Target, nucleoside 2-deoxyribosyltransferase from Eubacteriales (possibly one domain of it): MTTVYLAGAIDGQPADQVTCWRRKAALVLKENGFSVIDPTEGKDLTAFYDPRDIVETDLANVDRADIILLEMNTKGHAYIGTAIEMRRAWEQGKPVICWGTANRESYFLRYHATAMLETLDEAIGVIVNGNYPRDTGSQE

Starting design, a 75-residue minibinder: QKKKRLLVFIFAIYKDKDGEKDVYVDDFLLKDKNTSKKELEKIALKYAEKYLKDKKIKITGPLKVKPTIMEYEVN

Predicted starting complex, target first:
């Protein structure tokens, strides 16, 4: 069963902006036979957590995933954790399917992303249909 | 052809001993697209009250809710 990790902005964002796209993505992906890892599931986003526990857990979950669905839709957000997760997945040869309108000019995003779509629905569609290049993280 | 549904997300906004909170409570598919904003907030409040009770959360001020809607397409 193919597992998708839901990477994107969390820190300093309204709870609905963090949660709603992830819940929708999880629902659609599970209906299409995918397993989903949502790093925000079961967490109080306003609570303090030990950074070591958060980072180690999230990176372990990236390691367990087969595909990264990566949100870049909030202009001005730093995406530090997202970028680290993206790099980890890329080094492992895992597809990084990006959606959103932020950071589209970034050399680092364009280098690491397997596909870059404008909308969540487009990105989910690419994953469900398997319509993305499989040769990531290496020189062609 | 394909049907569009409305997915409603419920967030509880309250203050407790640790400060201000804005937490995901639950979601559901909306059956009646003509449901008013006022009716949605009443439904959301019921969800949020159950959440606080189940989690044994003690609030120090009013409980507010934020229903958020996204389109959801079913094949």
């Amino acid at each position: 069963m193919t597992t998708v990790y839901l990477a994107g902005a969390i820190d300093g964002q309204p709870a609905d902006q963090v949660t709603c796209w992830r819940r929708k993505a999880a629902l659609v992906l599970k209906e299409n036979g995918f397993s989903v890892i949502d790093p925000t599931e079961g967490k109080d986003l306003t609570a303090f957590y030990d950074p070591r526990d958060i980072v180690e857990t999230d990176l372990a979950n990236v390691d367990r995933a087969d595909i990264i669905l990566l949100e870049m839709n909030t202009k001005g957000h730093a995406y530090i954790g997202t970028a680290i997760e993206m790099r980890r997945a890329w080094e492992q040869g895992k597809p990084v399917i990006c959606w959103g309108t932020a950071n589209r000019e970034s050399y680092f995003l364009r280098y690491h992303a397997t596909a870059m779509l404008e909308t969540l629905d487009e990105a989910i569609g690419v994953i469900v249909n398997g319509n993305y290049p499989r040769d990531t993280g290496s020189q062609e | 052809q394909k049907k569009k549904r409305l997915l409603v997300f419920i967030f509880a906004i309250y203050k407790d001993k640790d400060g201000e909170k804005d937490v995901y409570v639950d979601d559901f598919l909306l059956k009646d697209k003509n449901t008013s904003k006022k009716e949605l907030e009443k439904i959301a409040l019921k969800y949020a009250e159950k959440y606080l009770k189940d989690k044994k959360i003690k609030i120090t001020g009013p409980l507010k809710v934020k229903p958020t809607i996204m389109e959801y397409e079913v094949n």

The site is mostly helical: target Ala15, Asp16, Thr19, Cys20, Trp21, Arg23, Lys24, Leu27, Val28 and Glu31, plus the loop residues Asp44 and Thr46. The binder meets it with three strands. All structures and binding effects here come from a prediction model, not from lab measurements. Each round modifies the best design so far, which I'll call the template.

Round 1 combines F9I and Y24Q. Binder Phe9, on strand 1, packs against target Cys20 and Arg23, while Tyr24, on strand 2, rests on target Thr19 and Arg23. The predicted consequence is much weaker binding. The model cannot place this variant reliably, so there are no new contacts to read. Removing two rings beside Arg23 may cost too much packing, but neither change can be blamed alone.

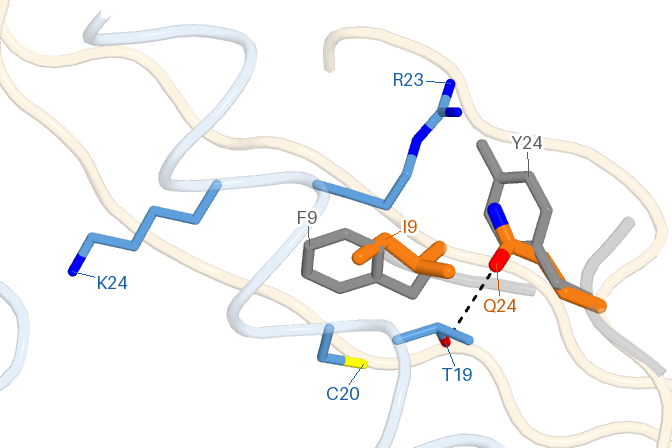
F9I and Y24Q by target Thr19, Cys20, Arg23 and Lys24, with old side chains gray, new ones orange and target residues blue. Only one of the repeated predictions is pictured each time, with dashes for its possible hydrogen bonds; the text follows the consensus of the predictions, so the two can differ.

Round 2 changes the same two aromatics around target Arg23, using F9V and Y24F. Once these are introduced, the predicted interaction strengthens greatly. Val9 and Phe24 keep their predecessors' partners, binder Leu7 gains contact with Arg23, and binder Tyr72 now packs against target Glu31. A compact side chain beside a nonpolar ring may let the sheet settle better, though the credit belongs to the pair. This becomes the template.

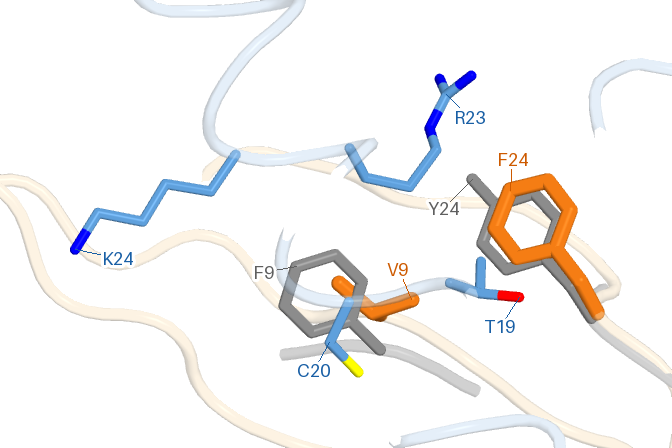
F9V and Y24F near target Thr19, Cys20, Arg23 and Lys24.

Round 3 tries K66S on strand 3, where binder Lys66 lies against target Asp16 and forms a salt bridge with it. With K66S, predicted binding weakens. Serine makes no lasting target contact, presumably because it lacks both the reach and the positive charge. Lys66 stays.

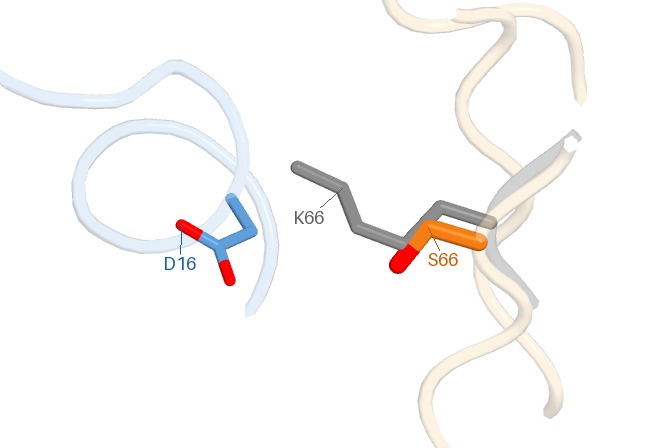
K66S beside target Asp16.

Round 4 is T68V, at a strand 3 position that touches target Cys20. In silico, this variant's affinity improves over the template. Val68 touches the same cysteine. Valine is nearly threonine's shape, with a methyl replacing the hydroxyl, so it probably suits the largely nonpolar cysteine better and avoids the cost of burying a polar group. T68V joins the template.

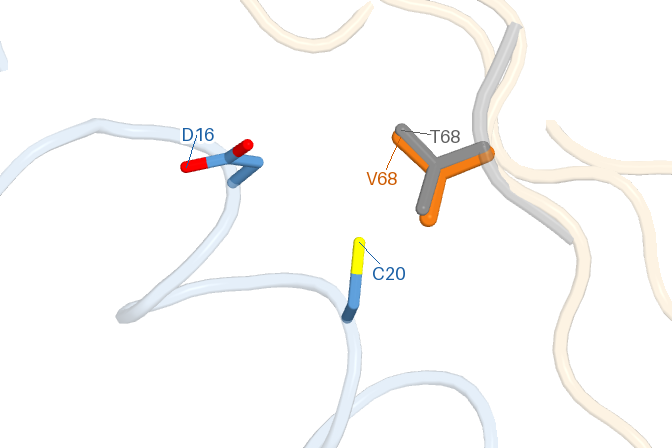
T68V with target Asp16 and Cys20.

Round 5 makes K33P in a binder loop that has no stable target contact at this position. The predicted consequence is preserved binding. Proline stays clear of the target too, and the loop apparently tolerates its rigidity. The change is not kept.

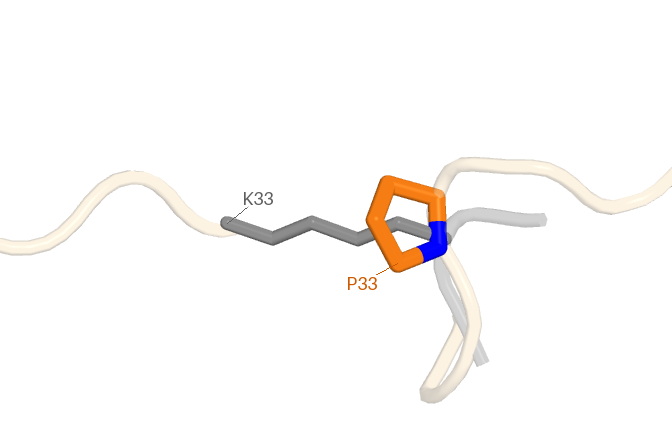
K33P, with no target residue close enough to draw.

Round 6 tests V9M, replacing the binder valine that sits against target Cys20 and Arg23. Once methionine is introduced, the modelled interaction weakens sharply. Met9 keeps both partners and reaches target Thr19, but binder Leu7 loses Arg23. Binder Tyr72 also gives up its packing and hydrogen bond with target Glu31, touching target Lys24 instead. The longer side chain likely disturbs how the sheet sits, at a cost its extra contact cannot repay. Val9 stays.

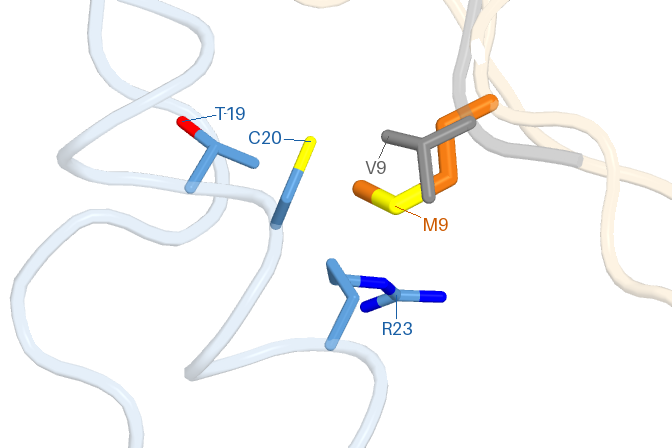
V9M among target Thr19, Cys20 and Arg23.

Round 7 is V74T on strand 3, where the binder valine only grazes target Glu31. With V74T, predicted binding holds steady. Threonine's contact is just as marginal, which probably explains why a hydroxyl matters so little here. The template is unchanged.

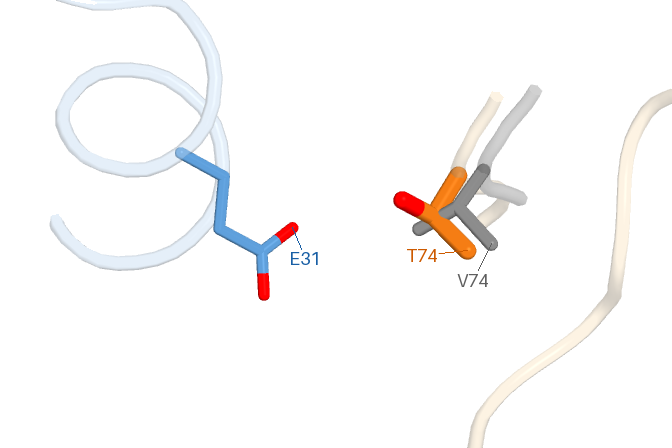
V74T near target Glu31.

Round 8 tries K21L on strand 2. Binder Lys21 forms a salt bridge with target Asp44 and a hydrogen bond with Thr46. In silico, affinity falls far below the template's. No dependable binding arrangement emerges. Leucine can make neither polar interaction, which suggests that the lysine anchors the binder to this target loop, and Lys21 is retained.

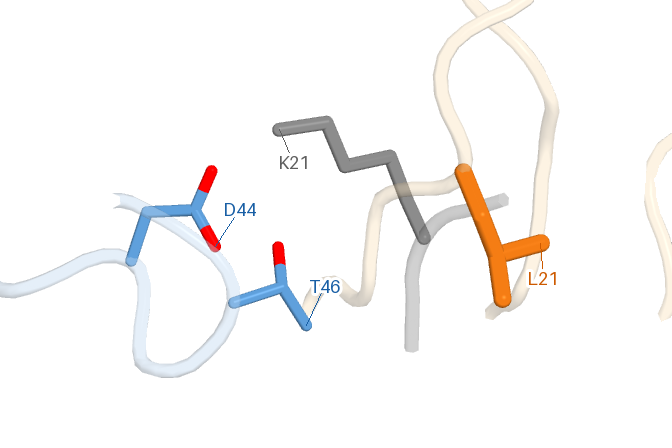
K21L laid onto the template's pose, beside target Asp44 and Thr46.

Round 9 pairs I13L on strand 1 with K38E in the binder's helix. Neither original residue consistently touches the target. The expected consequence is essentially unchanged binding. The replacements are also out of contact, so even the charge reversal seems to go unnoticed. Neither is carried forward.

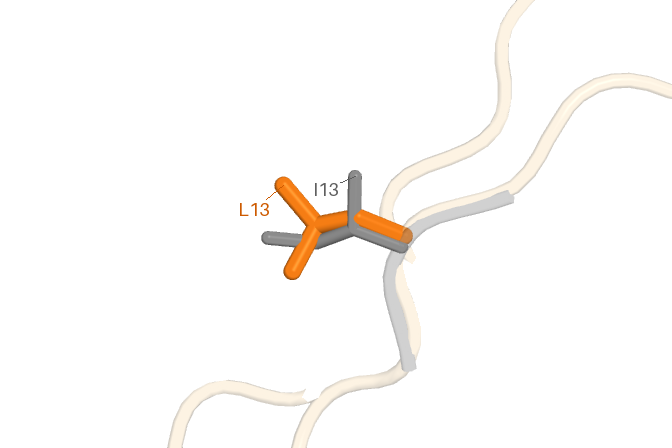
I13L, with no target residue within drawing range.

Round 10 combines D27E and E49K. Binder Asp27, on strand 2, forms a salt bridge with target Arg23, while Glu49, in the binder's helix, has no regular target partner. Once both are introduced, the predicted interaction persists about as before. Glu27 keeps the bridge and adds packing against Arg23, and Lys49 remains off the interface. Conserving the charge at 27 is probably what counts. The template stands.

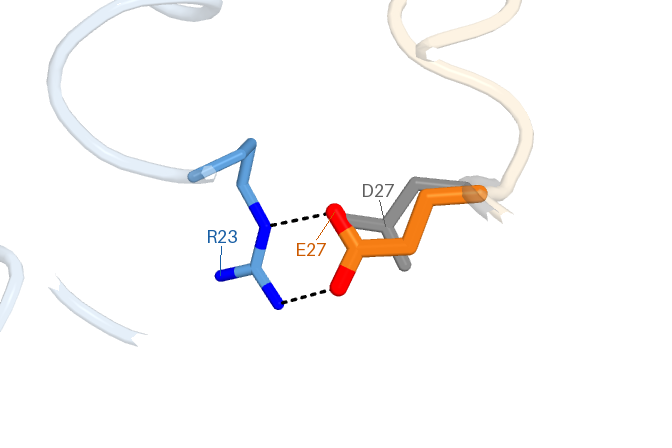
D27E facing target Arg23.

Round 11 puts D27E together with V74T, changing the binder's acidic partner for target Arg23 and the valine that skims target Glu31. With this pair, computed binding holds level. Glu27 again bridges to and packs on Arg23, Thr74 stays peripheral, and binder Asp22 picks up target Ala15. These additions appear to be worth little, and the pair is not adopted.

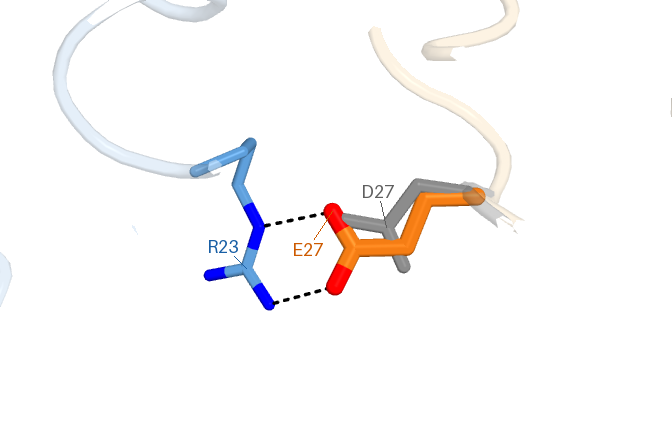
D27E next to target Arg23.

Round 12 tests F24K with V74T. Binder Phe24 covers target Thr19 and Arg23, and Val74 just brushes target Glu31. In silico, affinity declines steeply relative to the template. The binder's new lysine still touches Arg23, but brings like charges together and no longer covers Thr19. Binder Val9 loses Arg23 as well, while Thr74 remains marginal. Since V74T alone is neutral, F24K is the likely cause, through repulsion and the loss of the ring. Both changes are dropped.

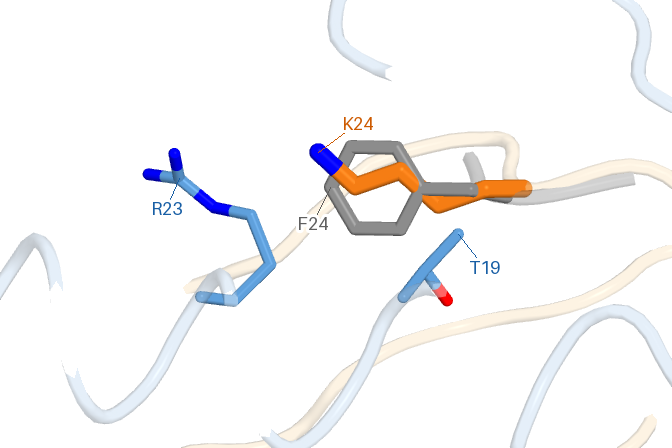
F24K against target Thr19 and Arg23.

Round 13 takes D27E alone, lengthening the binder acid that pairs with target Arg23. The predicted consequence is binding much like the template's. The bridge survives with added packing, binder Asp22 gains target Ala15, and binder Tyr72 loses its packing on target Glu31. Either acid seems able to serve the arginine, and Asp27 remains.

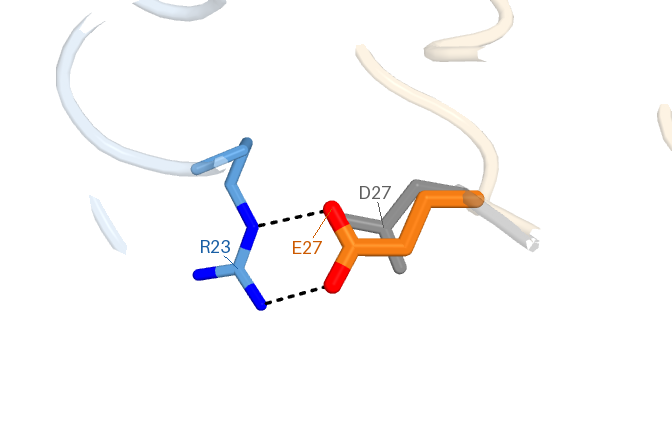
D27E alongside target Arg23.

Round 14 is F11Y on strand 1, where binder Phe11 nestles among target Ala15, Asp16, Thr19 and Cys20. Once tyrosine is introduced, the predicted interaction weakens drastically. Tyr11 keeps those partners and adds hydrogen bonds to Thr19 and the Cys20 backbone, but binder Phe24 loses Thr19. The new bonds may not compensate for shedding the hydroxyl's water and crowding the neighboring ring. Phe11 stays.

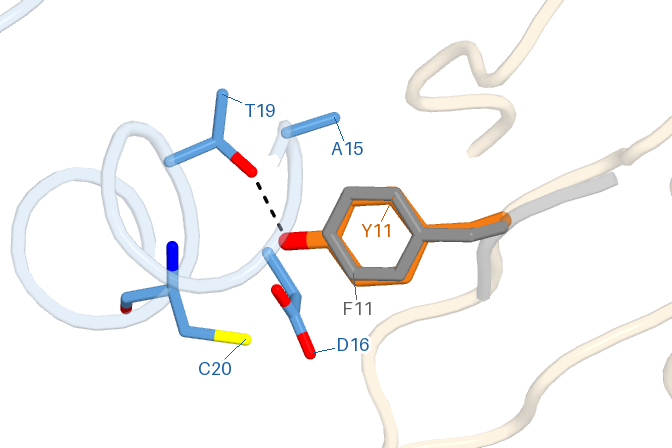
F11Y among target Ala15, Asp16, Thr19 and Cys20.

Round 15 pairs V9T with Y72F. Binder Val9 contacts target Cys20 and Arg23. Tyr72, on strand 3, lies on target Leu27, Val28 and Glu31 and donates a hydrogen bond to Glu31. With these changes, predicted binding weakens. Thr9 holds only Cys20, and Phe72 keeps Leu27 and Val28 but trades Glu31 for target Lys24. Binder Leu29 and Met70 gain target Leu27 and Trp21, respectively. Added polarity at 9, the missing hydrogen bond at 72, or both could be responsible. Neither change is kept.

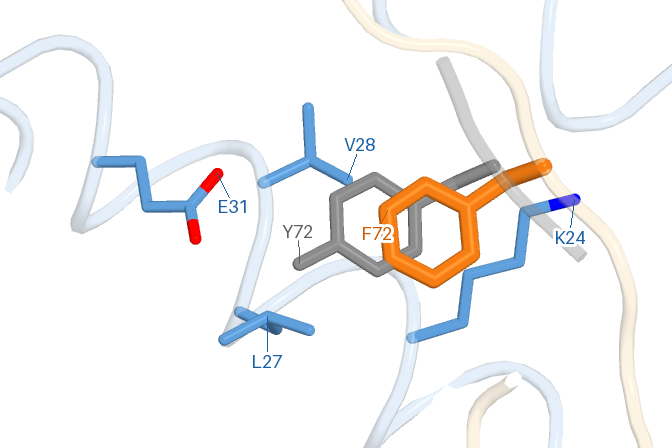
Y72F with target Lys24, Leu27, Val28 and Glu31.

Round 16 combines F11Y and F24Y. Binder Phe11 occupies the patch from target Ala15 to Cys20, and Phe24 lies over target Thr19 and Arg23. In silico, this variant's affinity is far lower than the template's. Tyr11 again hydrogen bonds to Thr19 and the Cys20 backbone, and Tyr24 packs on and hydrogen bonds to Arg23, but neither ring packs on Thr19 now. Polar bonds seem a poor exchange for that packing. F11Y is already very costly alone, so F24Y's share is unclear. The template keeps both phenylalanines.

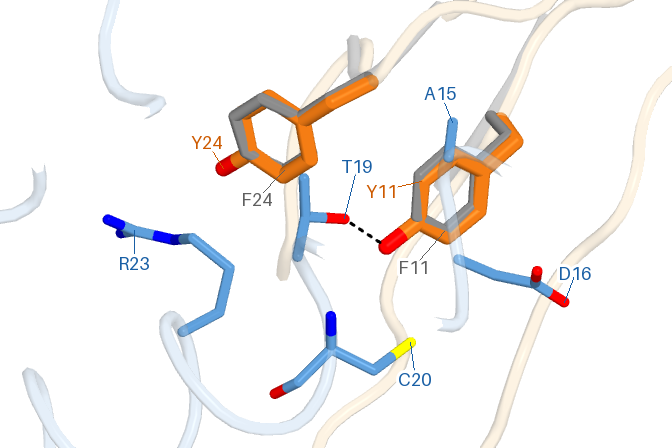
F11Y and F24Y near target Ala15, Asp16, Thr19, Cys20 and Arg23.

Round 17 tries F11R, replacing the binder ring that contacts target Ala15, Asp16, Thr19 and Cys20. The predicted consequence is severely weakened binding. The model finds no convincing placement for the binder. Although Asp16 offers an opposite charge, a flexible, charged arginine probably cannot substitute for a flat nonpolar ring here. The change is discarded.

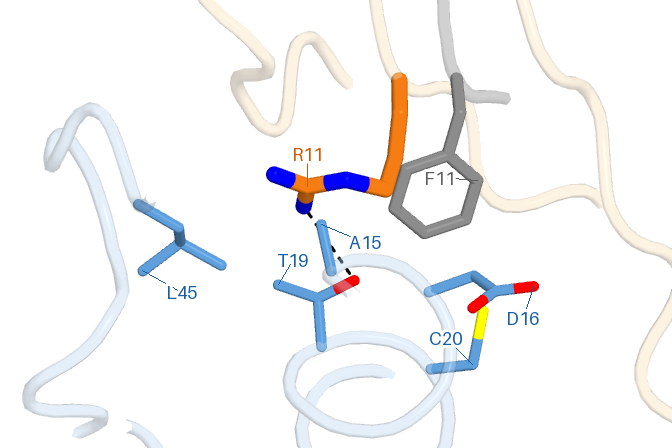
F11R by target Ala15, Asp16, Thr19, Cys20 and Leu45.

The best design overall is the round 4 template, carrying F9V, Y24F and T68V. It is predicted to bind far better than the starting design, with a confidently modelled interface.

Final sequence: QKKKRLLVVIFAIYKDKDGEKDVFVDDFLLKDKNTSKKELEKIALKYAEKYLKDKKIKITGPLKVKPVIMEYEVN

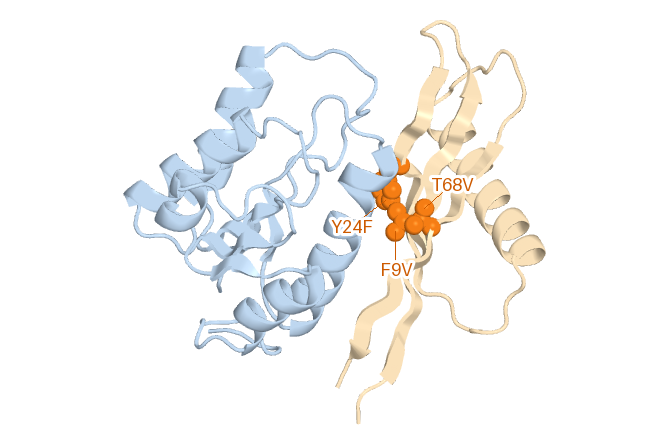
The final complex, with the target pale blue, the binder pale orange and side chains that differ from the start as orange spheres.

The predictions favor a nonpolar center over target Thr19, Cys20 and the stem of Arg23. On the binder, that means phenylalanine at 11, compact valine at 9 together with phenylalanine at 24, and valine at 68. Around this they favor matched charges: binder Lys21 for target Asp44 and Thr46, Lys66 for Asp16, and either acid at 27 for Arg23.

Binder Tyr72, over target Leu27, Val28 and Glu31, looks worth keeping, though it is never changed alone. Binder Leu7 and Met70 add packing, Arg5 pairs with target Glu31, and the Glu71 backbone hydrogen bonds to target Lys24, but none of these is tested. The changes tried at binder positions 13, 33, 38, 49 and 74 make little predicted difference.

The models argue against methionine at 9, a hydroxyl or charge at 11, a positive charge at 24, and removing either interface lysine, at 21 or 66. Extra contacts or hydrogen bonds are not enough to improve predicted binding when they disturb the central packing.